Biochemist: The target is a phage lipoprotein from Paenibacillaceae, possibly just one domain of it: MGKKTLQFIVTLGLLGSLLAGCSSGNNGSNEEIKQLKQEIAALKEENEKLKQANGPESEEHEAAEKEALAEEPEQTPEPDSGLAAELNKAVTIADFAEFTVTGTKFAKIVKPSKPGTFYTYYEAKEPDTTYLAITIKLKSLLESGKSADRFADVTVKYNDKYEYNTFSTIEDQGGADFTYTNITSIEPLKTATLLYLAEVPTEVETGTSPLKAVISMNDKEYELIIR

The starting nanobody, numbered sequentially along its chain, is: QVQLVEYGGGSVQAGGYLRLSCVASGSSISGYLMGWYRQAPGKERELVASINYLLITNYADSVKGRFTISRDNAKNTVYLQMNSLKPEDTAVYYCAAKHALSTDKVYWGQGTQVTVSS

The predicted pose of the binder on its target:
């Protein structure tokens, strides 16, 4: 079973975040997990058929799967750190991406920006929690398509002490729905709206302690001061 | 393209239960966000429950703990188990489907009536 099968449609961060997002304490049967894996495989196959119908983007699936497996054993050198990101200020990473953090927002329920009739949304389900949503507009500067979940990792640091992982989602064209970063490619010179969601205690929202996001992209680390 | 047909509506006394089914044809539902909506007379249609292709579920506050959405992709069917029914659950229930990779198209069933008498 290759990296692409283990990574398949669900990235390590996406899989972990989805499990956390549905943690009411009432999940986790082996049969439910088996169903999840089967359905992920079926959606990946359908995505491949759509990509082949739409041309060269159809090869993205194997790259995404391989990246997941390669990431597990790799110990990269410490990334360049101390770089700054600022709200609404574009950052260019040569030959990789241009990104702009366009928003940070707390919400119990995270909806697409212009919700349609029926849409995916994310609700913070643990008691006394909320989502911190970090919105990044990202333009690919690559020469070929890359899975949206492979551009960046985002972590939230509260009070210089507590860390919260995020999971990612991506707005569709027009902002009517969310789709999934692990089955969506960002093509060369195209722009996407990515959201990174951390489920945090409500005191992170209501308090005054320092709050920042750490955006890791292409072996570089950028700090965004949220407050 | 998917077509949806709801089954299992009917009349039941308060405290009872019903199980709705939504049978899909034309496409597999395995790649779809699936949901149940309801509309009572004089009210706006509201989301009752949804389940995505990763089996992540969401519920309206008014039905949490009483209703359970599930899917059986092999039978191309989505279910709504409705326990501890109340008169305020009286509505027409609609199945909805939206493909995970599509941005615009929502498919709806014709609806099935659920009536809960006190």
């Amino acid at each position: 079973m290759g990296k692409k099968t283990l990574q398949f449609i669900v990235t390590l961060g996406l899989l972990g975040s989805l499990l956390a997002g549905c943690s009411s304490g009432n999940n986790g049967s082996n049969e439910e997990i088996k169903q999840l894996k089967q359905e992920i495989a079926a959606l990946k196959e359908e995505n491949e058929k759509l990509k082949q119908a739409n041309g060269p983007e159809s090869e993205e699936h194997e790259a995404a799967e391989k990246e997941a497996l390669a990431e597990e054993p790799e110990q990269t050198p410490e990334p360049d750190s101390g770089l700054a990101a600022e709200l609404n200020k574009a950052v260019t990473i040569a030959d990789f991406a241009e990104f702009t953090v366009t928003g940070t927002k707390f919400a119990k329920i995270v909806k697409p920006s212009k919700p349609g009739t029926f849409y995916t949304y994310y609700e913070a389900k643990e008691p006394d929690t909320t989502y911190l949503a970090i919105t990044i507009k990202l333009k690919s500067l690559l020469e070929s398509g890359k899975s949206a979940d492979r551009f960046a990792d985002v972590t939230v640091k509260y009070n210089d002490k507590y860390e919260y992982n995020t999971f990612s989602t991506i707005e569709d064209q027009g902002g009517a729905d969310f789709t999934y970063t692990n089955i969506t490619s960002i093509e060369p010179l195209k722009t996407a709206t990515l959201l990174y969601l951390a489920e945090v205690p409500t005191e992170v929202e209501t308090g005054t302690s320092p709050l920042k996001a750490v955006i890791s992209m292409n072996d570089k680390e950028y700090e965004l001061i949220i407050r | 393209q998917v077509q949806l047909v709801e089954y299992g509506g009917g009349s039941v006394q308060a405290g009872g239960y019903l199980r709705l089914s939504c049978v899909a044809s034309g496409s597999s539902i395995s790649g779809y966000l699936m949901g149940w909506y309801r509309q009572a007379p004089g009210k706006e249609r509201e989301l009752v429950a949804s389940i995505n292709y990763l089996l992540i579920t969401n519920y309206a506050d008014s039905v949490k703990g009483r209703f359970t959405i599930s899917r059986d992709n092999a039978k191309n069917t989505v279910y709504l188990q409705m326990n501890s029914l109340k008169p305020e659950d009286t509505a027409v229930y609609y199945c909805a489907a939206k493909h995970a990779l599509s941005t615009d198209k929502v498919y709806w069933g014709q609806g099935t009536q659920v009536t809960v008498s006190s």

Structural biologist: Every structure and outcome here is computed, with each effect reflecting how a model rates the predicted interface, and nothing is measured.

Biochemist: The first round is S102E, in the binder's CDR3. What happens?

Structural biologist: It comes out ahead in the prediction and becomes the running best. Neither serine nor glutamate holds a steady target contact there, so the benefit may be indirect. The pose shifts, binder Thr103 gains a hydrogen bond to target Asp172, and binder Asp61 no longer sits near the like charge of target Glu123.

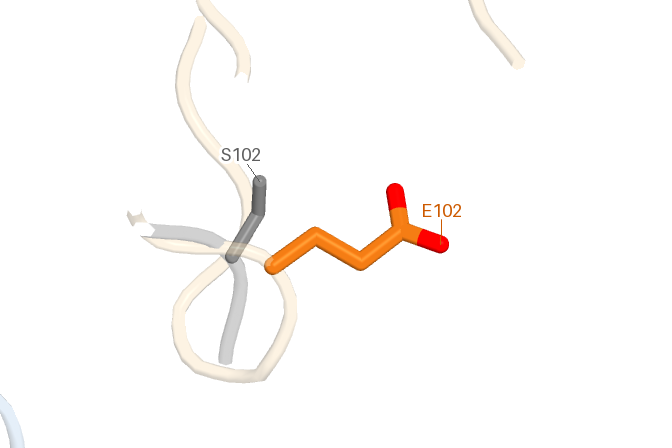
S102E, with the old side chain gray and the new one orange; target residues, blue in these close-ups, are too distant to be drawn here. In every panel, a dashed line is a polar contact in that particular model; the text counts only contacts that most of the models share.

Biochemist: What about L101Q, next door?

Structural biologist: That falls behind, so leucine stays. Leu101 rests against target Asn47, Leu50 and Ile183, and glutamine trades this packing for a hydrogen bond to the Ile183 backbone. As the binder moves, its Lys98 loses a bond to the backbone of target Phe118, and its Thr103 stops packing on target Asp172. In this setting, the new bond apparently doesn't cover those losses.

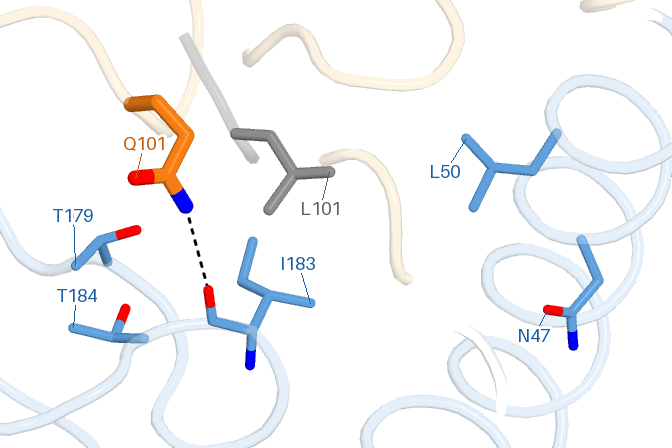
L101Q with target Asn47, Leu50, Thr179, Ile183 and Thr184.

Biochemist: How does L55G+H99N+E102S fare, spanning CDR2 and CDR3?

Structural biologist: It comes out behind and is dropped. Binder Leu55 only grazes target Gln35, but His99 packs and hydrogen-bonds with target Glu46, and neither replacement keeps a steady contact. Restoring Ser102 also undoes the first edit, and binder Thr103 lets go of target Asp172. The blame can't be assigned to one edit.

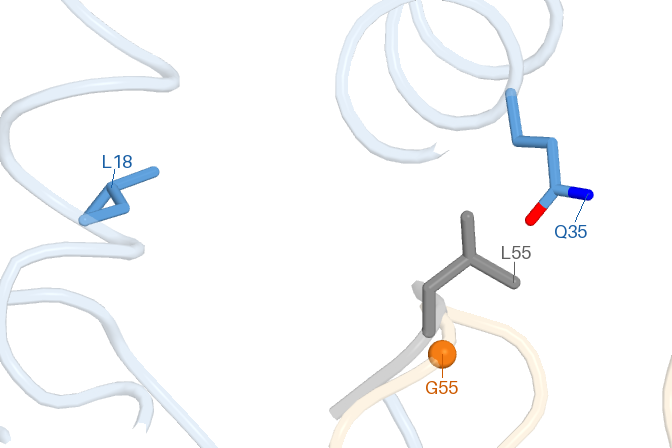
L55G with target Leu18 and Gln35.

Biochemist: And L54F, in CDR2?

Structural biologist: The prediction puts it far behind, and it isn't kept. Binder Leu54 leans on target Leu36, whereas the phenylalanine variant has no reliable placement. A rigid ring may be awkward in this particular arrangement of the loop, but the contacts don't establish a cause.

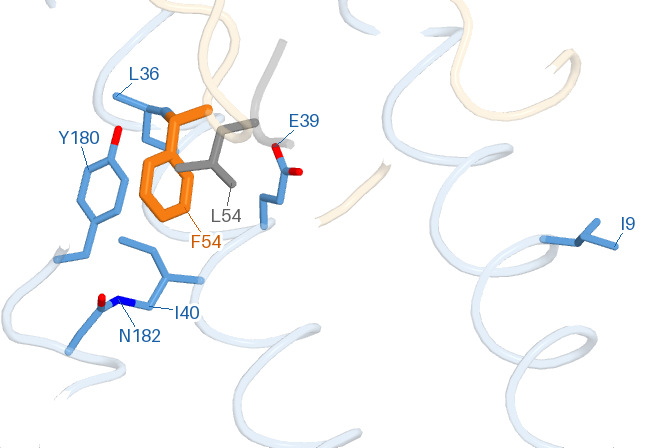
L54F with target Ile9, Leu36, Glu39, Ile40, Tyr180 and Asn182.

Biochemist: Next is H99D+A100G+V106I, all in CDR3.

Structural biologist: That lands far behind, leaving the running best unchanged. Beforehand, binder His99 engages target Glu46, Ala100 packs on target Tyr180 and bonds through its backbone to Thr179, and Val106 touches target Phe118. Afterward, the model can't settle on a pose. Aspartate could repel Glu46, glycine could loosen the loop and isoleucine could crowd Phe118, but none is tested alone.

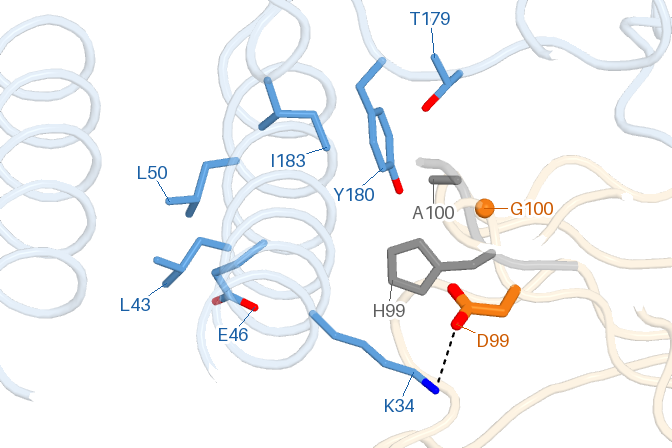
A100G and H99D with target Lys34, Leu43, Glu46, Leu50, Thr179, Tyr180 and Ile183.

Biochemist: What does A100V do by itself?

Structural biologist: It comes out ahead and joins Glu102 in the running best. The pose adjusts, and valine keeps alanine's backbone bond to target Thr179 and its packing on Tyr180 while also reaching Ile183. The branched side chain probably covers that hydrophobic surface more fully than a lone methyl group does.

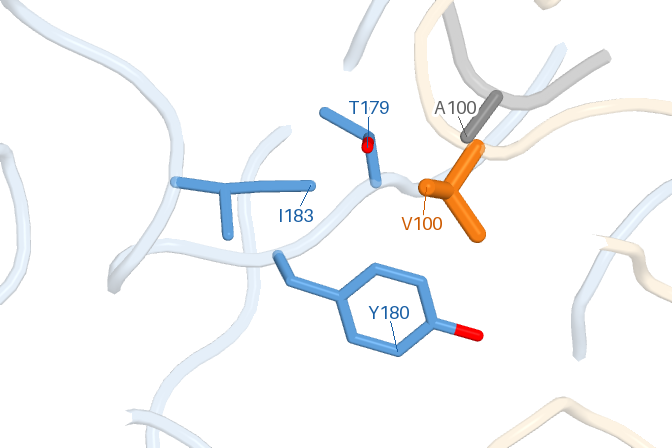
A100V with target Thr179, Tyr180 and Ile183.

Biochemist: Then A97P, near the start of CDR3?

Structural biologist: It falls far behind, so alanine remains. Binder Ala97 only brushes target Phe118, yet with proline no dependable pose emerges. Proline restricts the backbone and removes its amide hydrogen, which may disturb the flanking binder residues Ala96 and Lys98, both packed against Phe118 in the starting design.

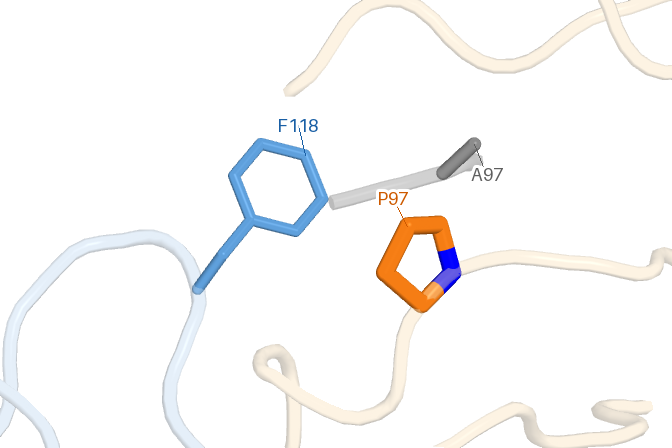
A97P with target Phe118.

Biochemist: How about G31I+I56Y+L101Q, with an edit in each CDR?

Structural biologist: The combination comes out ahead, and all three are carried forward. Binder position 31 makes no steady contact before or after. Ile56 has none either, but tyrosine packs on target Tyr122 and Lys125 and bonds to the Glu123 backbone. Gln101 again bonds to the backbone of target Ile183. In the shifted pose, binder Ser50, Tyr53 and Leu54 gain packing on target Phe118, Ile183 and Tyr180 respectively, while binder Thr103 and Asp104 leave target Gln173.

L101Q falls behind on its own earlier, but by now Leu101 only skims target Asn47 and Ile183, so there may be less to lose. No single edit can take the credit.

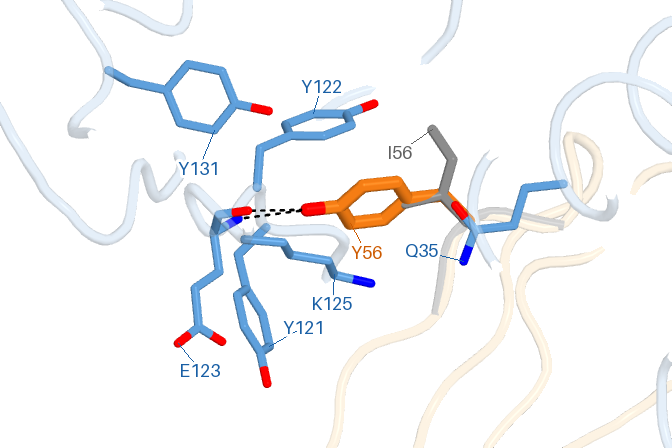
I56Y, with the old binder laid onto the new pose, among target Gln35, Tyr121, Tyr122, Glu123, Lys125 and Tyr131.

Biochemist: What comes of L33S+L54M+L55Y, in CDR1 and CDR2?

Structural biologist: It ends up far behind and is discarded. Binder Leu33 packs on target Phe118 and Tyr119, while serine makes only glancing contact with Phe118, Thr120 and Tyr180. Met54 gives up leucine's packing on target Tyr180 and just brushes the target's N-terminal stretch, and Tyr55 loses leucine's contact with target Gln38. Binder Ser50 and Tyr53 also slip off target Phe118 and Ile183. Thinner hydrophobic cover on the target's aromatic rings is a plausible cause.

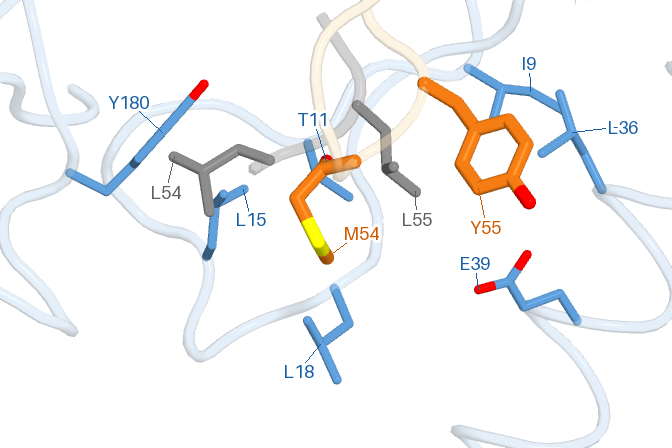
L54M and L55Y with target Ile9, Thr11, Leu15, Leu18, Leu36, Glu39 and Tyr180.

Biochemist: And S50L+Y56G+N58E, along CDR2?

Structural biologist: Far behind in the prediction, so none is kept. In the running best, binder Ser50 sits against target Phe118, Tyr56 lies along target Tyr122 and Lys125, and Asn58 packs on target Tyr121 and bonds to its backbone. The variant has no trustworthy pose. Leucine may be too bulky, glycine offers no side chain for packing, and glutamate can't donate a hydrogen bond as asparagine can. Any of these could matter.

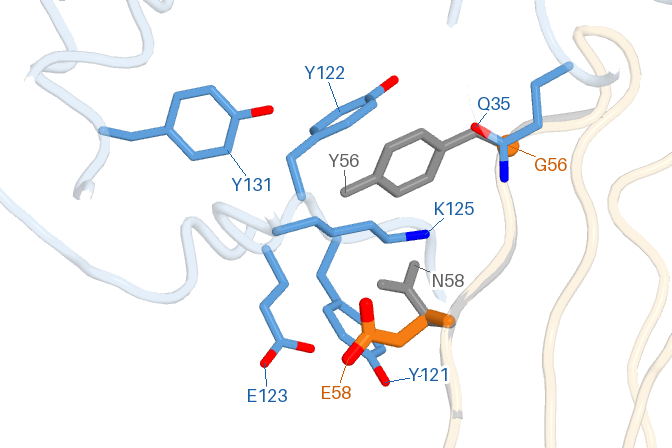
Y56G and N58E, laid onto the earlier design's pose, with target Gln35, Tyr121, Tyr122, Glu123, Lys125 and Tyr131.

Biochemist: Staying in that loop, what about Y53R+L55G+Y56S?

Structural biologist: This one also comes out far behind and is set aside. Binder Tyr53 packs on target Tyr180 and Ile183 and bonds to Asn182, Leu55 rests on target Gln38, and Tyr56 covers target Tyr122. With all three replaced, the model can't place the binder with confidence. Exchanging so much packing surface for a charge and small residues is probably too costly.

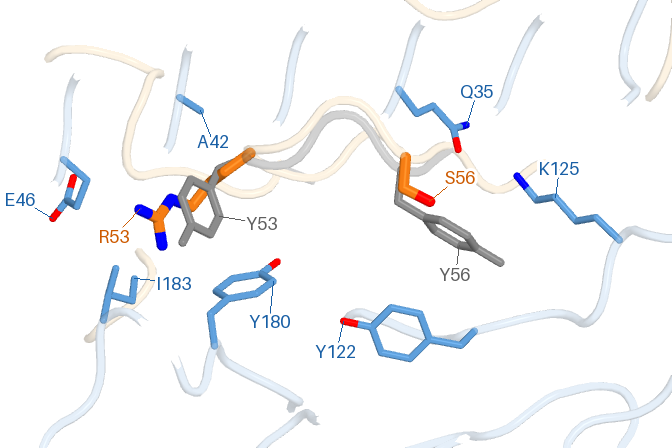
Y53R and Y56S, laid onto the earlier design's pose, with target Gln35, Ala42, Glu46, Tyr122, Lys125, Tyr180 and Ile183.

Biochemist: Where does S30E+L54R+Y56R land?

Structural biologist: Far behind, so the running best stands. Binder position 30, in CDR1, has no steady contact either way. Arg56 keeps tyrosine's packing on target Tyr122 and its bond to the Glu123 backbone, dropping Lys125 but adding a bond to Tyr131. Arg54, however, abandons target Tyr180 and merely grazes Ser58, while binder Tyr53 loses target Ile183. I suspect position 54, though this round doesn't isolate it.

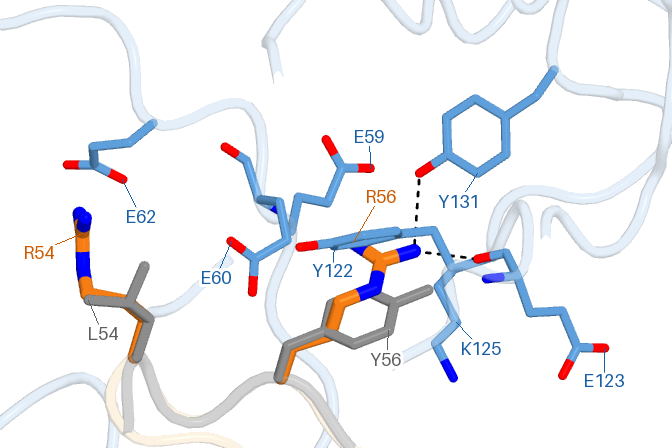
Y56R and L54R, with the old binder laid onto the new pose, among target Glu59, Glu60, Glu62, Tyr122, Glu123, Lys125 and Tyr131.

Biochemist: What happens with L54F+L55S+Y56I?

Structural biologist: It comes out ahead and becomes the running best. The pose shifts, with binder Phe54 packing on target Tyr180 as leucine does. Ser55 gives up the contact with target Gln38, and Ile56 keeps target Tyr122 but loses Lys125 and the Glu123 bond, so those contacts seem dispensable here.

In the earlier L54F round, binder position 54 starts against target Leu36. Here it starts against Tyr180, where a second aromatic ring may fit well. The neighboring edits could also make room, so the gain belongs to the set.

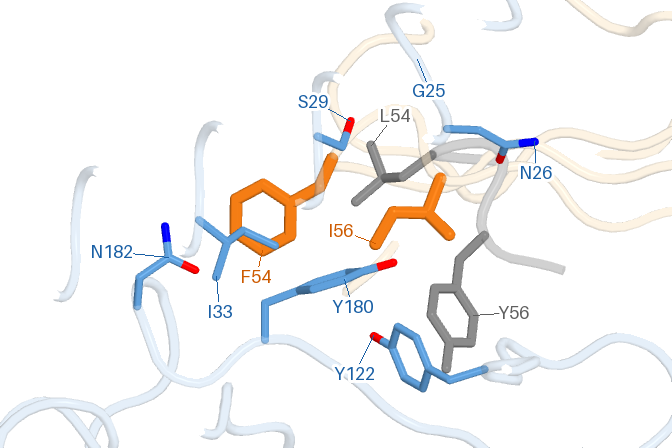
Y56I and L54F with target Gly25, Asn26, Ser29, Ile33, Tyr122, Tyr180 and Asn182.

Biochemist: And F54R alone?

Structural biologist: The prediction places it far behind, and phenylalanine stays. Binder Phe54 packs on target Tyr180, while the arginine variant yields no credible pose. This isolated edit supports the earlier suspicion that a long, charged side chain suits this spot poorly.

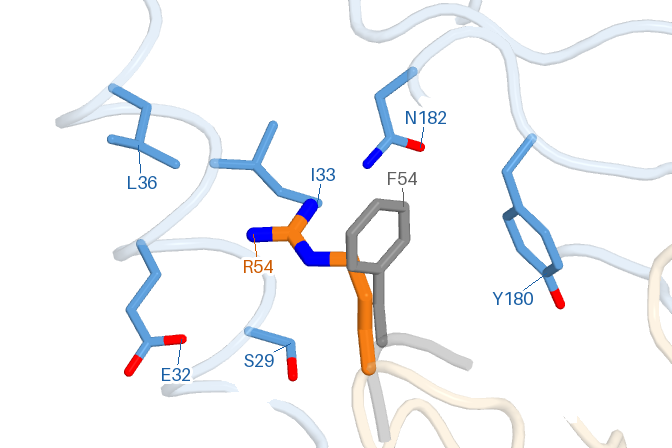
F54R, laid onto the earlier design's pose, with target Ser29, Glu32, Ile33, Leu36, Tyr180 and Asn182.

Biochemist: Which design is best overall?

Structural biologist: The one carrying G31I+L54F+L55S+A100V+L101Q+S102E, with position 56 back at its original isoleucine. It comes out far ahead of the start, with a confidently predicted interface, though whether it really binds is unknown.

Its sequence is: QVQLVEYGGGSVQAGGYLRLSCVASGSSISIYLMGWYRQAPGKERELVASINYFSITNYADSVKGRFTISRDNAKNTVYLQMNSLKPEDTAVYYCAAKHVQETDKVYWGQGTQVTVSS

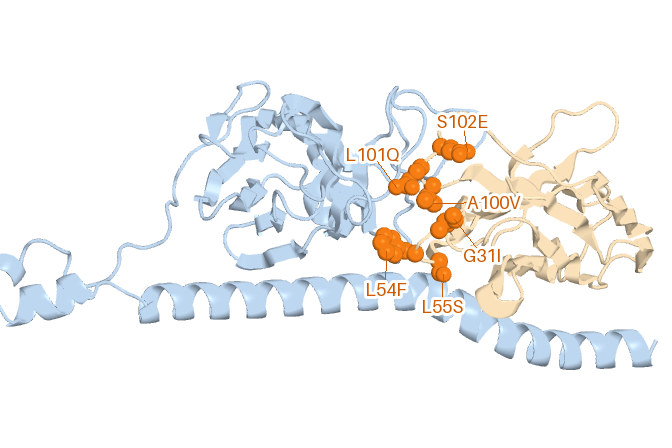
The whole final complex, target pale blue and binder pale orange, with side chains that differ from the start as orange spheres.

Biochemist: So what does this target want from a binder?

Structural biologist: The predictions favor close packing around two aromatic residues in the target's loops. Target Phe118 is surrounded by the binder's hydrophobic Leu33, Tyr37, Leu47 and Val106, its small Ser50 and Ala96, and Lys98. Target Tyr180 is covered by binder Asn52, aromatic Tyr53 and Phe54, and branched Val100, which also reaches target Ile183. Binder Ile56 adds packing on target Tyr122.

Around that core, they favor hydrogen bonds to the target's backbone, from binder Tyr37 to Thr117, Asn58 to Tyr121, Lys98 to Phe118 and Gln101 to Ile183. Binder Lys64 and Lys98 supply positive charges for target Glu123 and Asp177, and Glu102 appears to help indirectly.

They disfavor arginine at binder position 54, proline at 97 and, less certainly, combinations that strip packing from Leu33 or the CDR2 loop. Phe54 and Gln101 each fall behind alone and are kept only within later combinations, so their predicted value seems to depend on their surroundings.